The target is a tyrosine specific protein phosphatases domain-containing protein from Actinomycetota.

Target sequence: MNNAHLEAPTYEVYYPTTLWSEILPGLWQGGTEDFDVVRYGNGNSGVTKKDFDFVATLYASANPVDWFVHEMRFGFYDHDMNDFEVEALRDIVRITHSQWKSGNRVLVRCQAGLNRSGLVMALVLIREGYTAADAIQLIRSQRGNAALCNSTFERWLLQTDVECWRN

Starting nanobody, numbered sequentially along the chain: QVQLVETGGGLVQPGGSLRLSCTASGFTISSYILTWYRQAPGKQRELVAVIGSSGGPPNYTDSVRGRFTISRDNTKNMVYLQMNSLKPEDTAVYYCNVAGSNSWGQGTQVTVSS

A model of the two together, with the target as the first chain:
Amino acid sequence: MNNAHLEAPTYEVYYPTTLWSEILPGLWQGGTEDFDVVRYGNGNSGVTKKDFDFVATLYASANPVDWFVHEMRFGFYDHDMNDFEVEALRDIVRITHSQWKSGNRVLVRCQAGLNRSGLVMALVLIREGYTAADAIQLIRSQRGNAALCNSTFERWLLQTDVECWRN
Amino acid sequence: QVQLVETGGGLVQPGGSLRLSCTASGFTISSYILTWYRQAPGKQRELVAVIGSSGGPPNYTDSVRGRFTISRDNTKNMVYLQMNSLKPEDTAVYYCNVAGSNSWGQGTQVTVSS
């Protein structure tokens, strides 16, 4: 021991040093490289079948993944939750969880790989049977304590009816 | 002193079983998510199993699913890995840890060979 999760926290924020972090075996959370966005036009996708079988992309500017990788794309704001965004999340969480449970290597990504990807990842973990608190703890343990620093997302996760995500 | 100590490794024939134990001292495991990793020679450390703080859903890497079982005993401050139907590719040093920790113990060697 002597990790940040075993001692009293400081007010220092630790950012991830890698693009993608493994949260559970085969289930990854991450960001998008600055050059892997549609505005550059030469879409050498940074995400290929070498790395993942399925990707949930929550950042609209990210380049599409390579041809042979299954991708579900749904962009949303790193701000507040609203009813329309919540309802759209149900499908992406269900499909992402199903892909992972079938034995596929799964990435949930946004721009920085912290808040939007953390929200969706937490809901996937809740669907797997984790409590919201355990899901948040696991994500922060594996990705760094900057993950889910959006307090609106954290509060919302701690208050959501977990059974709604497990159907 | 905060410490996690792995025991129970050894030499075993293919198809055999081992039970690894991890004893925590200097802190209480009850609120922590616990993991087993393994590292084969020349390879990167691989996440093998995860168990939640309430004893909730364990998760495993595909190559061990159905053969390995992670469990915890909060009253004894211990975490376990039951390894059945062992294969030569399971040969590695096994480490337990709190999720997210970069502080590693000595590990315990598991060798599967005929």
């Amino acid at each position: 021991m002597n990790n940040a999760h075993l001692e009293a926290p400081t007010y220092e924020v630790y950012y991830p040093t890698t693009l993608w972090s493994e949260i559970l075996p085969g289930l990854w959370q991450g960001g998008t490289e600055d050059f892997d966005v549609v505005r550059y036009g030469n879409g050498n996708s940074g995400v290929t079948k070498k790395d993942f079988d399925f990707v949930a992309t929550l950042y609209a500017s990210a380049n599409p993944v390579d041809w042979f990788v299954h991708e579900m794309r749904f962009g949303f704001y790193d701000h507040d939750m609203n009813d329309f965004e919540v309802e759209a999340l149900r499908d992406i969480v269900r499909i992402t969880h199903s892909q992972w449970k079938s034995g596929n290597r799964v990435l949930v990504r946004c721009q920085a790989g912290l808040n939007r990807s953390g929200l969706v990842m937490a809901l996937v973990l809740i669907r797997e049977g984790y409590t919201a608190a355990d899901a948040i703890q696991l994500i922060r343990s594996q990705r760094g304590n900057a993950a889910l620093c959006n307090s609106t997302f954290e509060r919302w996760l701690l208050q959501t009816d977990v059974e709604c995500w497990r159907n | 002193q905060v410490q996690l100590v792995e025991t129970g490794g050894g030499l075993v024939q293919p198809g055999g079983s081992l039970r690894l134990s991890c004893t925590a001292s200097g802190f209480t495991i009850s609120s922590y998510i616990l993991t087993w990793y393994r590292q084969a020679p020349g390879k990167q450390r691989e996440l093998v199993a995860v168990i939640g703080s309430s004893g909730g859903p364990p998760n495993y890497t595909d190559s061990v699913r159905g053969r390995f079982t992670i469990s915890r005993d909060n009253t004894k401050n211990m975490v376990y890995l039951q390894m059945n139907s062992l294969k030569p590719e399971d040969t590695a040093v096994y480490y337990c840890n709190v999720a997210g920790s970069n502080s590693w113990g000595q590990g315990t060697q598991v060798t599967v060979s005929s």

Every structure and binding effect described here is computed rather than measured.

The first trial makes the replacement V98L in the binder's CDR3. Following it, the complex shows essentially unchanged predicted binding. Neither valine nor leucine keeps a contact with the target, and the starting design remains the parent sequence.

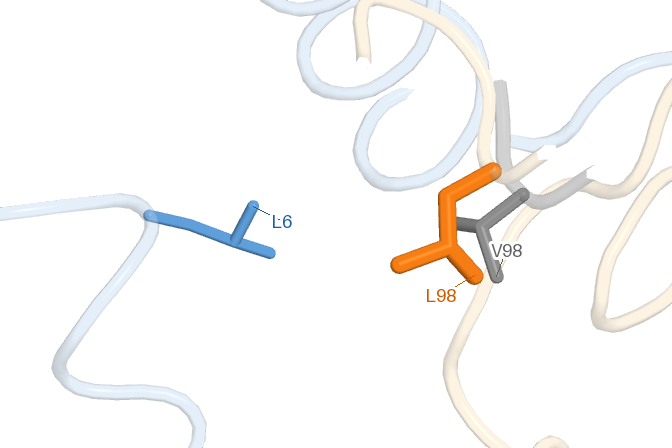
V98L near target L6, with the old side chain in gray, the new one in orange and the target in blue. The close-ups each come from a single predicted structure, whose polar contacts are dashed; the discussion ignores those that don't recur across predictions.

The thing to know about N59Y, in CDR2, is that it weakens the predicted interaction. Binder N59 lies against target L24 and W100 and hydrogen-bonds to Y130. Tyrosine adds contact with target P25 but loses that bond, and the pose shifts, separating binder V50 from target L24. New contacts elsewhere apparently do not compensate.

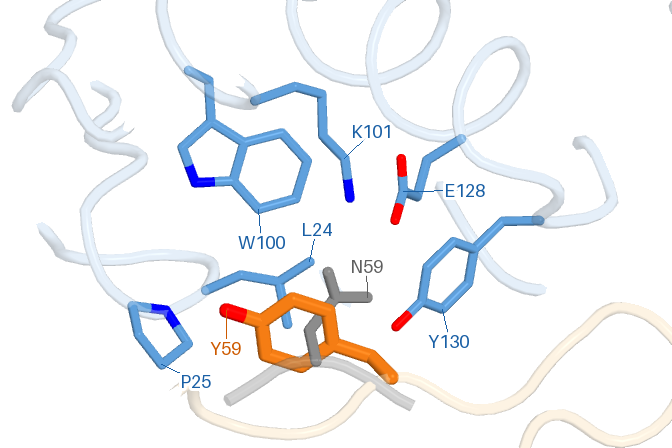
N59Y among target L24, P25, W100 and Y130.

Relative to the parent sequence, I33D in CDR1 is predicted to make the nanobody a far poorer binder. Isoleucine rests against target Q137 and L138, whereas the aspartate variant cannot be placed reliably. The likely difficulty is the cost of burying a charge where a hydrocarbon side chain sat.

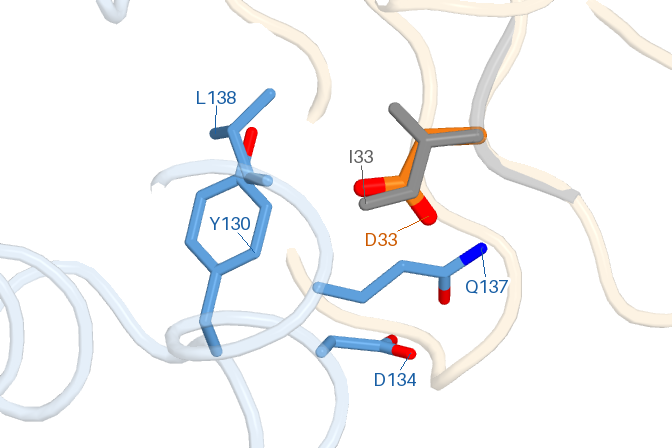
I33D laid onto the parent's pose, beside target D134, Q137 and L138.

Following I33Y, the complex shows greatly impaired predicted binding. No dependable pose emerges to show what becomes of the contacts with target Q137 and L138. Tyrosine is uncharged but much larger than isoleucine, which suggests that this position also limits size.

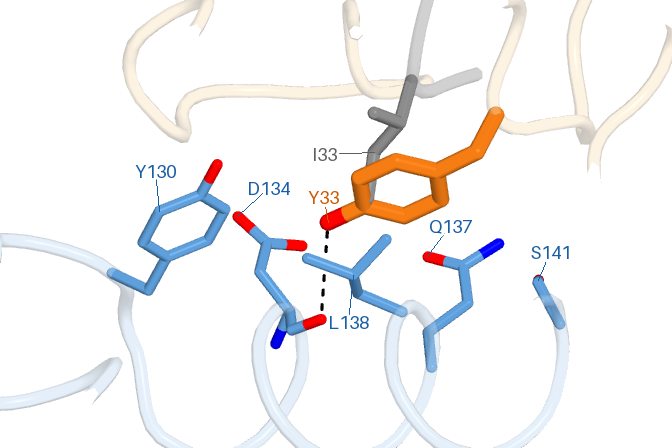
I33Y with target Y130, D134, Q137, L138 and S141.

The point about A99V, in CDR3, is that it leaves the predicted strength of the interaction about the same. Alanine makes a backbone hydrogen bond with target S141. Valine instead leans on Q137 and L138 in a shifted pose, while binder I33 loses touch with Q137. Gains and losses seem to cancel, and alanine stays.

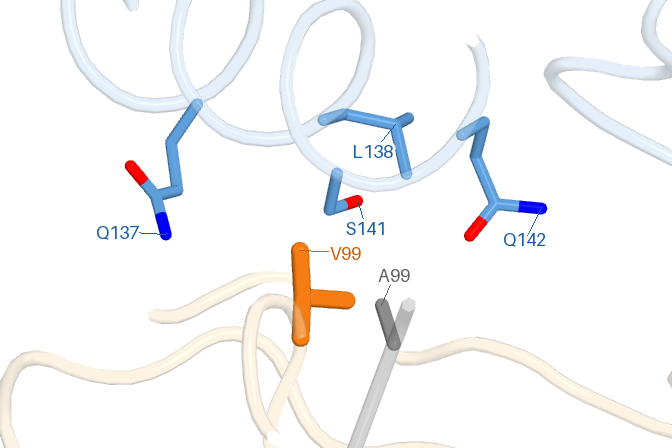
A99V beside target Q137, L138, S141 and Q142.

Compared with the parent sequence, I33V gives a far better predicted binder. Removing one carbon exchanges contact with target L138 for D134, keeps Q137 and adds a backbone hydrogen bond to it. The pose shifts, and binder A99 also meets Q137. A shorter nonpolar side chain plausibly lets the main chain settle closer to this target helix. V33 enters the parent sequence.

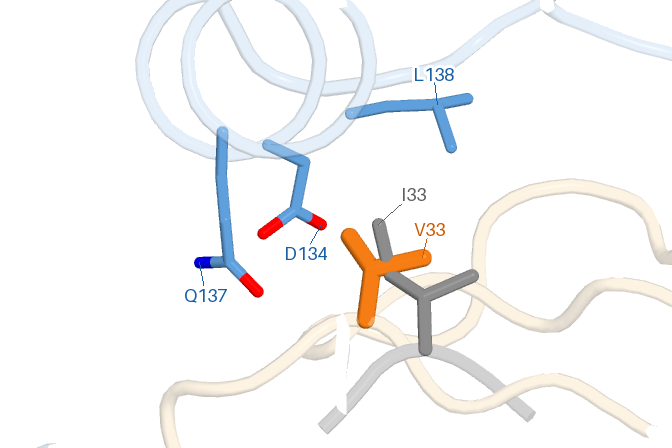
I33V beside target D134, Q137 and L138.

Following S53K in CDR2, predicted binding is severely impaired. Serine holds target D134 through both backbone and side-chain hydrogen bonds, and the lysine variant has no trustworthy pose. Although lysine complements aspartate in charge, it is probably too long for such a close approach.

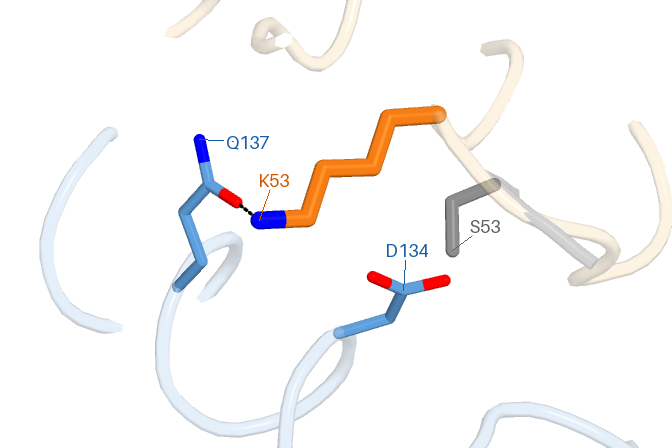
S53K near target D134 and Q137.

What matters about N59F is that it greatly weakens the modelled interaction. In the current parent, N59 hydrogen-bonds to target E128 and Y130. Phenylalanine covers target L24, P25 and W100 but can make neither bond. As the pose moves, binder L47 and V50 leave target L24, and binder S31 loses its bond to Q137. Both aromatic replacements suggest that the amide is worth more here than added nonpolar surface.

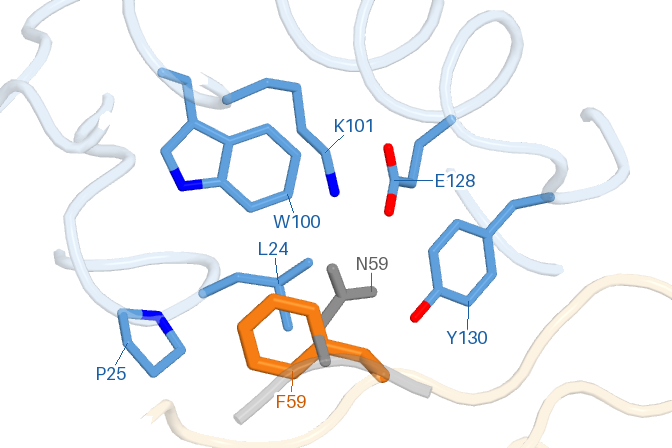
N59F among target L24, P25, W100, E128 and Y130.

Relative to the parent sequence, P57W in CDR2 with A99S and S103R in CDR3 makes a much poorer predicted binder. Tryptophan retains proline's contacts with target E128 and G129 and adds packing and a backbone bond with Y130. Binder S99 keeps target Q137 and bonds to S141, while R103 finds no lasting partner. The pose shifts and binder Y32 leaves target L6, but the contacts do not readily explain so large a decline, and no single replacement can be blamed.

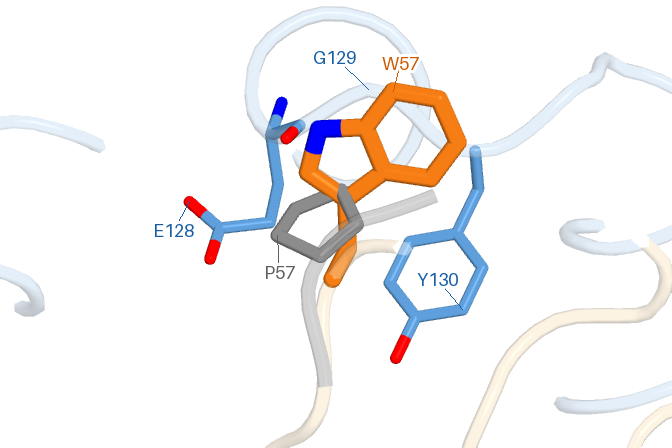
P57W beside target E128, G129 and Y130.

Following S54H, P57E and S103R together, the complex shows much the same predicted binding. Histidine rests on target T131, which serine only grazes, and arginine reaches target H5 and E7. Against this, glutamate gives up proline's contacts with target E128 and G129, and binder Y32 again leaves L6. These effects may offset one another, and none of the three is kept.

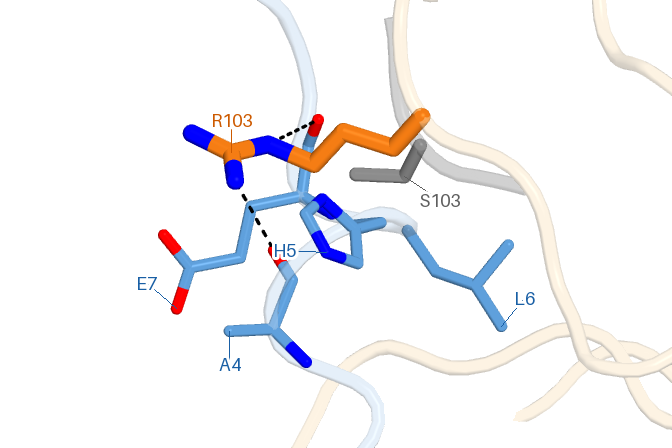
S103R near target A4, H5, L6 and E7.

The thing to know about S53N is that it weakens the computed interaction. The backbone hydrogen bond to target D134 survives, but the side-chain bond does not. Asparagine can donate hydrogen bonds, so the likely fault is geometric: its amide extends farther than serine's hydroxyl.

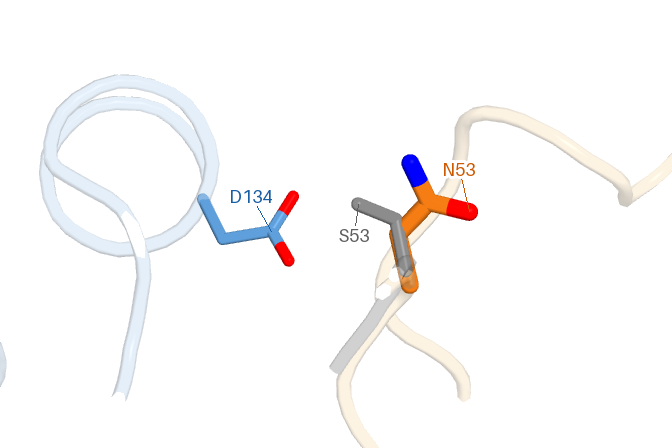
S53N beside target D134.

Against the parent sequence, S53Y yields a far poorer predicted binder. Tyrosine keeps the backbone bond to target D134 and lies against D134 and Q137, but loses the side-chain bond. The shifted pose brings new contacts for binder V33 and S54 while breaking the bond from binder N59 to target Y130. All three replacements of S53 point to a need for a small hydrogen-bonding side chain.

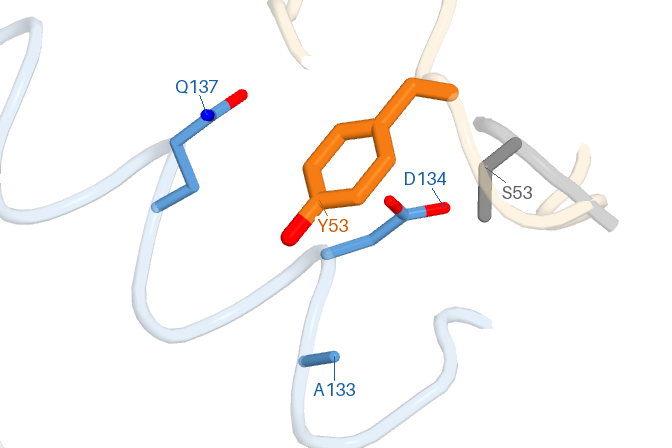
S53Y with target A133, D134 and Q137.

Following T28E in CDR1, predicted binding is about unchanged. Neither residue engages the target consistently, so the added charge appears to have nothing to act on. The parent sequence keeps threonine.

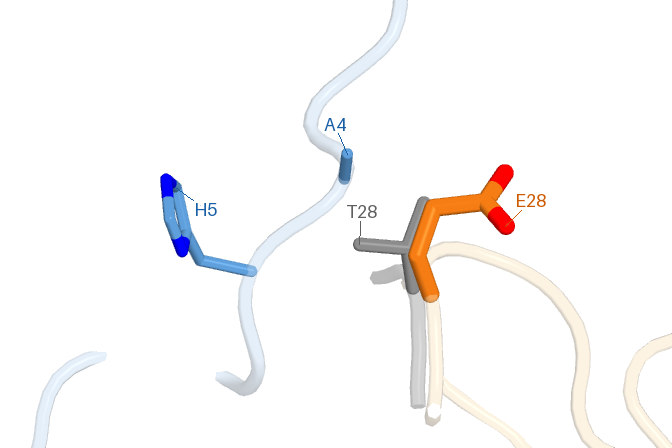
T28E near target A4 and H5.

The point about Y32Q, also in CDR1, is that it strengthens the predicted interaction. Tyrosine lies against target H5 and L6 and bonds to the backbone from H5 to E7. Glutamine bonds to target Q137 instead. Binder A99 gains a backbone bond to Q137 as S31 loses one, and binder L47 parts from target L24. The helix may be a firmer anchor than the target's N-terminal segment. Q32 is carried forward.

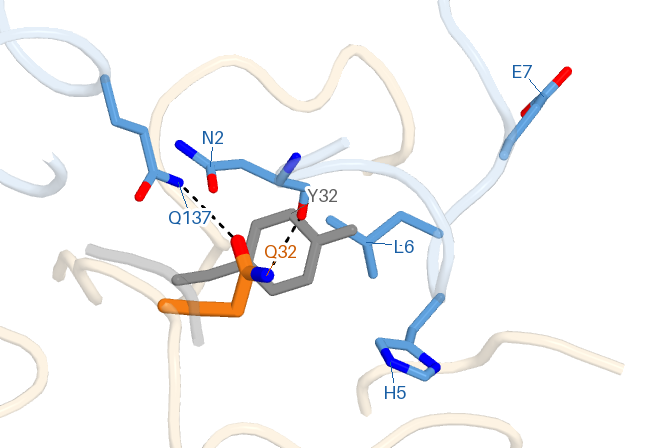
Y32Q with target H5, L6, E7 and Q137.

Relative to this new parent sequence, A99L makes the nanobody a poorer predicted binder. Leucine extends the packing from target Q137 to L138 and S141. However, binder positions 99 and 33 both lose their backbone bonds to Q137, and framework Y37 loses its bond to target Q142. The extra surface seems not to repay those losses.

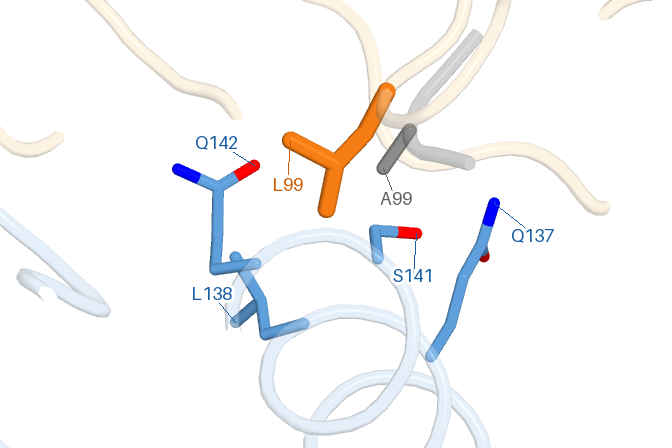
A99L beside target Q137, L138, S141 and Q142.

Following S54T and P58T in CDR2 together with A99L, the complex shows improved predicted binding. Leucine again spans target Q137, L138 and S141, but now the backbone bonds to Q137 survive. Binder T54 grazes target T131 and D134 as serine did, and T58 brushes E128 and Y130, where proline had no steady contact. Binder N59 gains a bond to target E128 and contact with Y130, though the bonds from binder Y37 to Q142 and P57 to Y130 are lost.

Since leucine alone is unfavorable, one or both threonines make the difference, perhaps by letting CDR2 adjust. All three replacements join the parent sequence.

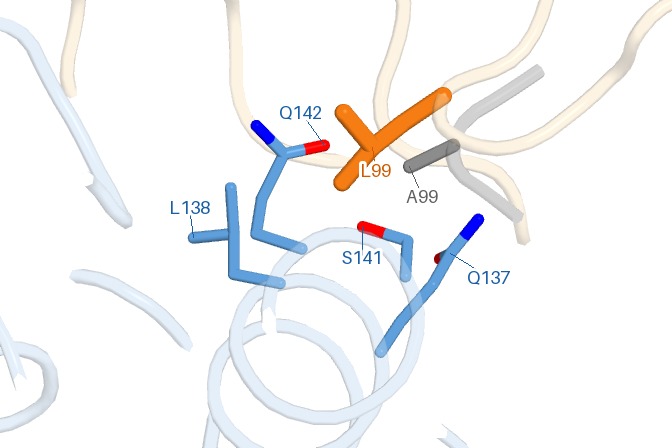
A99L in the triple replacement, with target Q137, L138, S141 and Q142.

What matters about V50F, G52V and T58F, made together in CDR2, is that they greatly weaken the predicted interaction. In the parent, V50 rests on target L24, G52 lies just within reach of Y130 and D134, and T58 skims E128 and Y130. The variant has no reliable placement. Crowding is plausible because all three residues grow, but their effects cannot be separated.

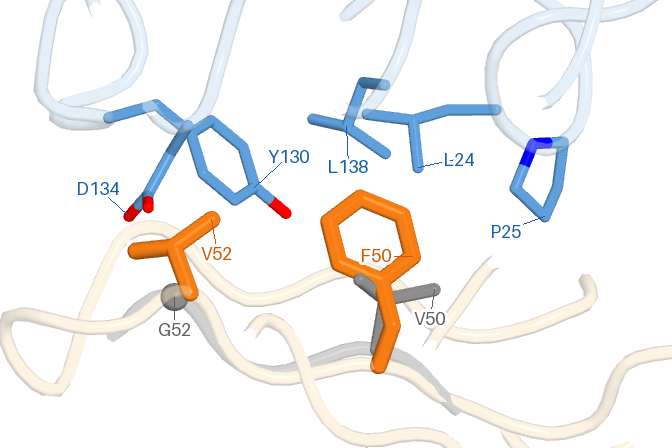
V50F and G52V laid onto the parent's pose, near target L24, Y130 and D134.

The best design overall carries Y32Q, I33V, S54T, P58T and A99L. It is predicted to bind far better than the starting nanobody, with a confidently modelled interface.

Final sequence: QVQLVETGGGLVQPGGSLRLSCTASGFTISSQVLTWYRQAPGKQRELVAVIGSTGGPTNYTDSVRGRFTISRDNTKNMVYLQMNSLKPEDTAVYYCNVLGSNSWGQGTQVTVSS

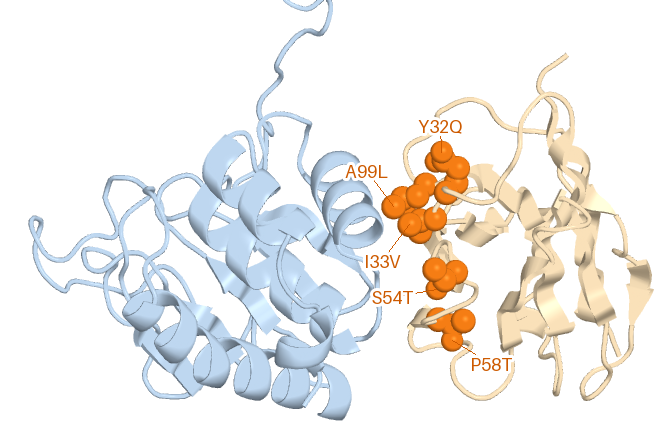
The whole final complex, with the target in pale blue, the binder in pale orange and side chains that differ from the start as orange spheres.

The predictions favor a binder that fits closely against the target helix bearing D134, Q137, L138 and S141. On the binder, this calls for glutamine at 32 to hydrogen-bond to Q137, a compact valine at 33 whose backbone also bonds there, and serine at 53 to bond twice to D134. Leucine at 99 adds packing along the helix, but is favored only in the design that also has threonines at 54 and 58.

On the neighboring surface, the predictions favor asparagine at binder position 59, which bonds to target E128 and Y130 while touching L24 and W100. Nonpolar binder residues complete the patch, with L47 on target P25, V50 on L24 and P57 on the stretch from E128 to Y130, although no trial tests these singly.

The changes to avoid, by these predictions, are an acidic or aromatic residue at binder position 33, side chains larger than serine at 53, aromatic rings at 59, and bulk added at 50, 52 and 58 together. Against this target, added packing seldom appears to compensate for the loss of well-placed hydrogen bonds.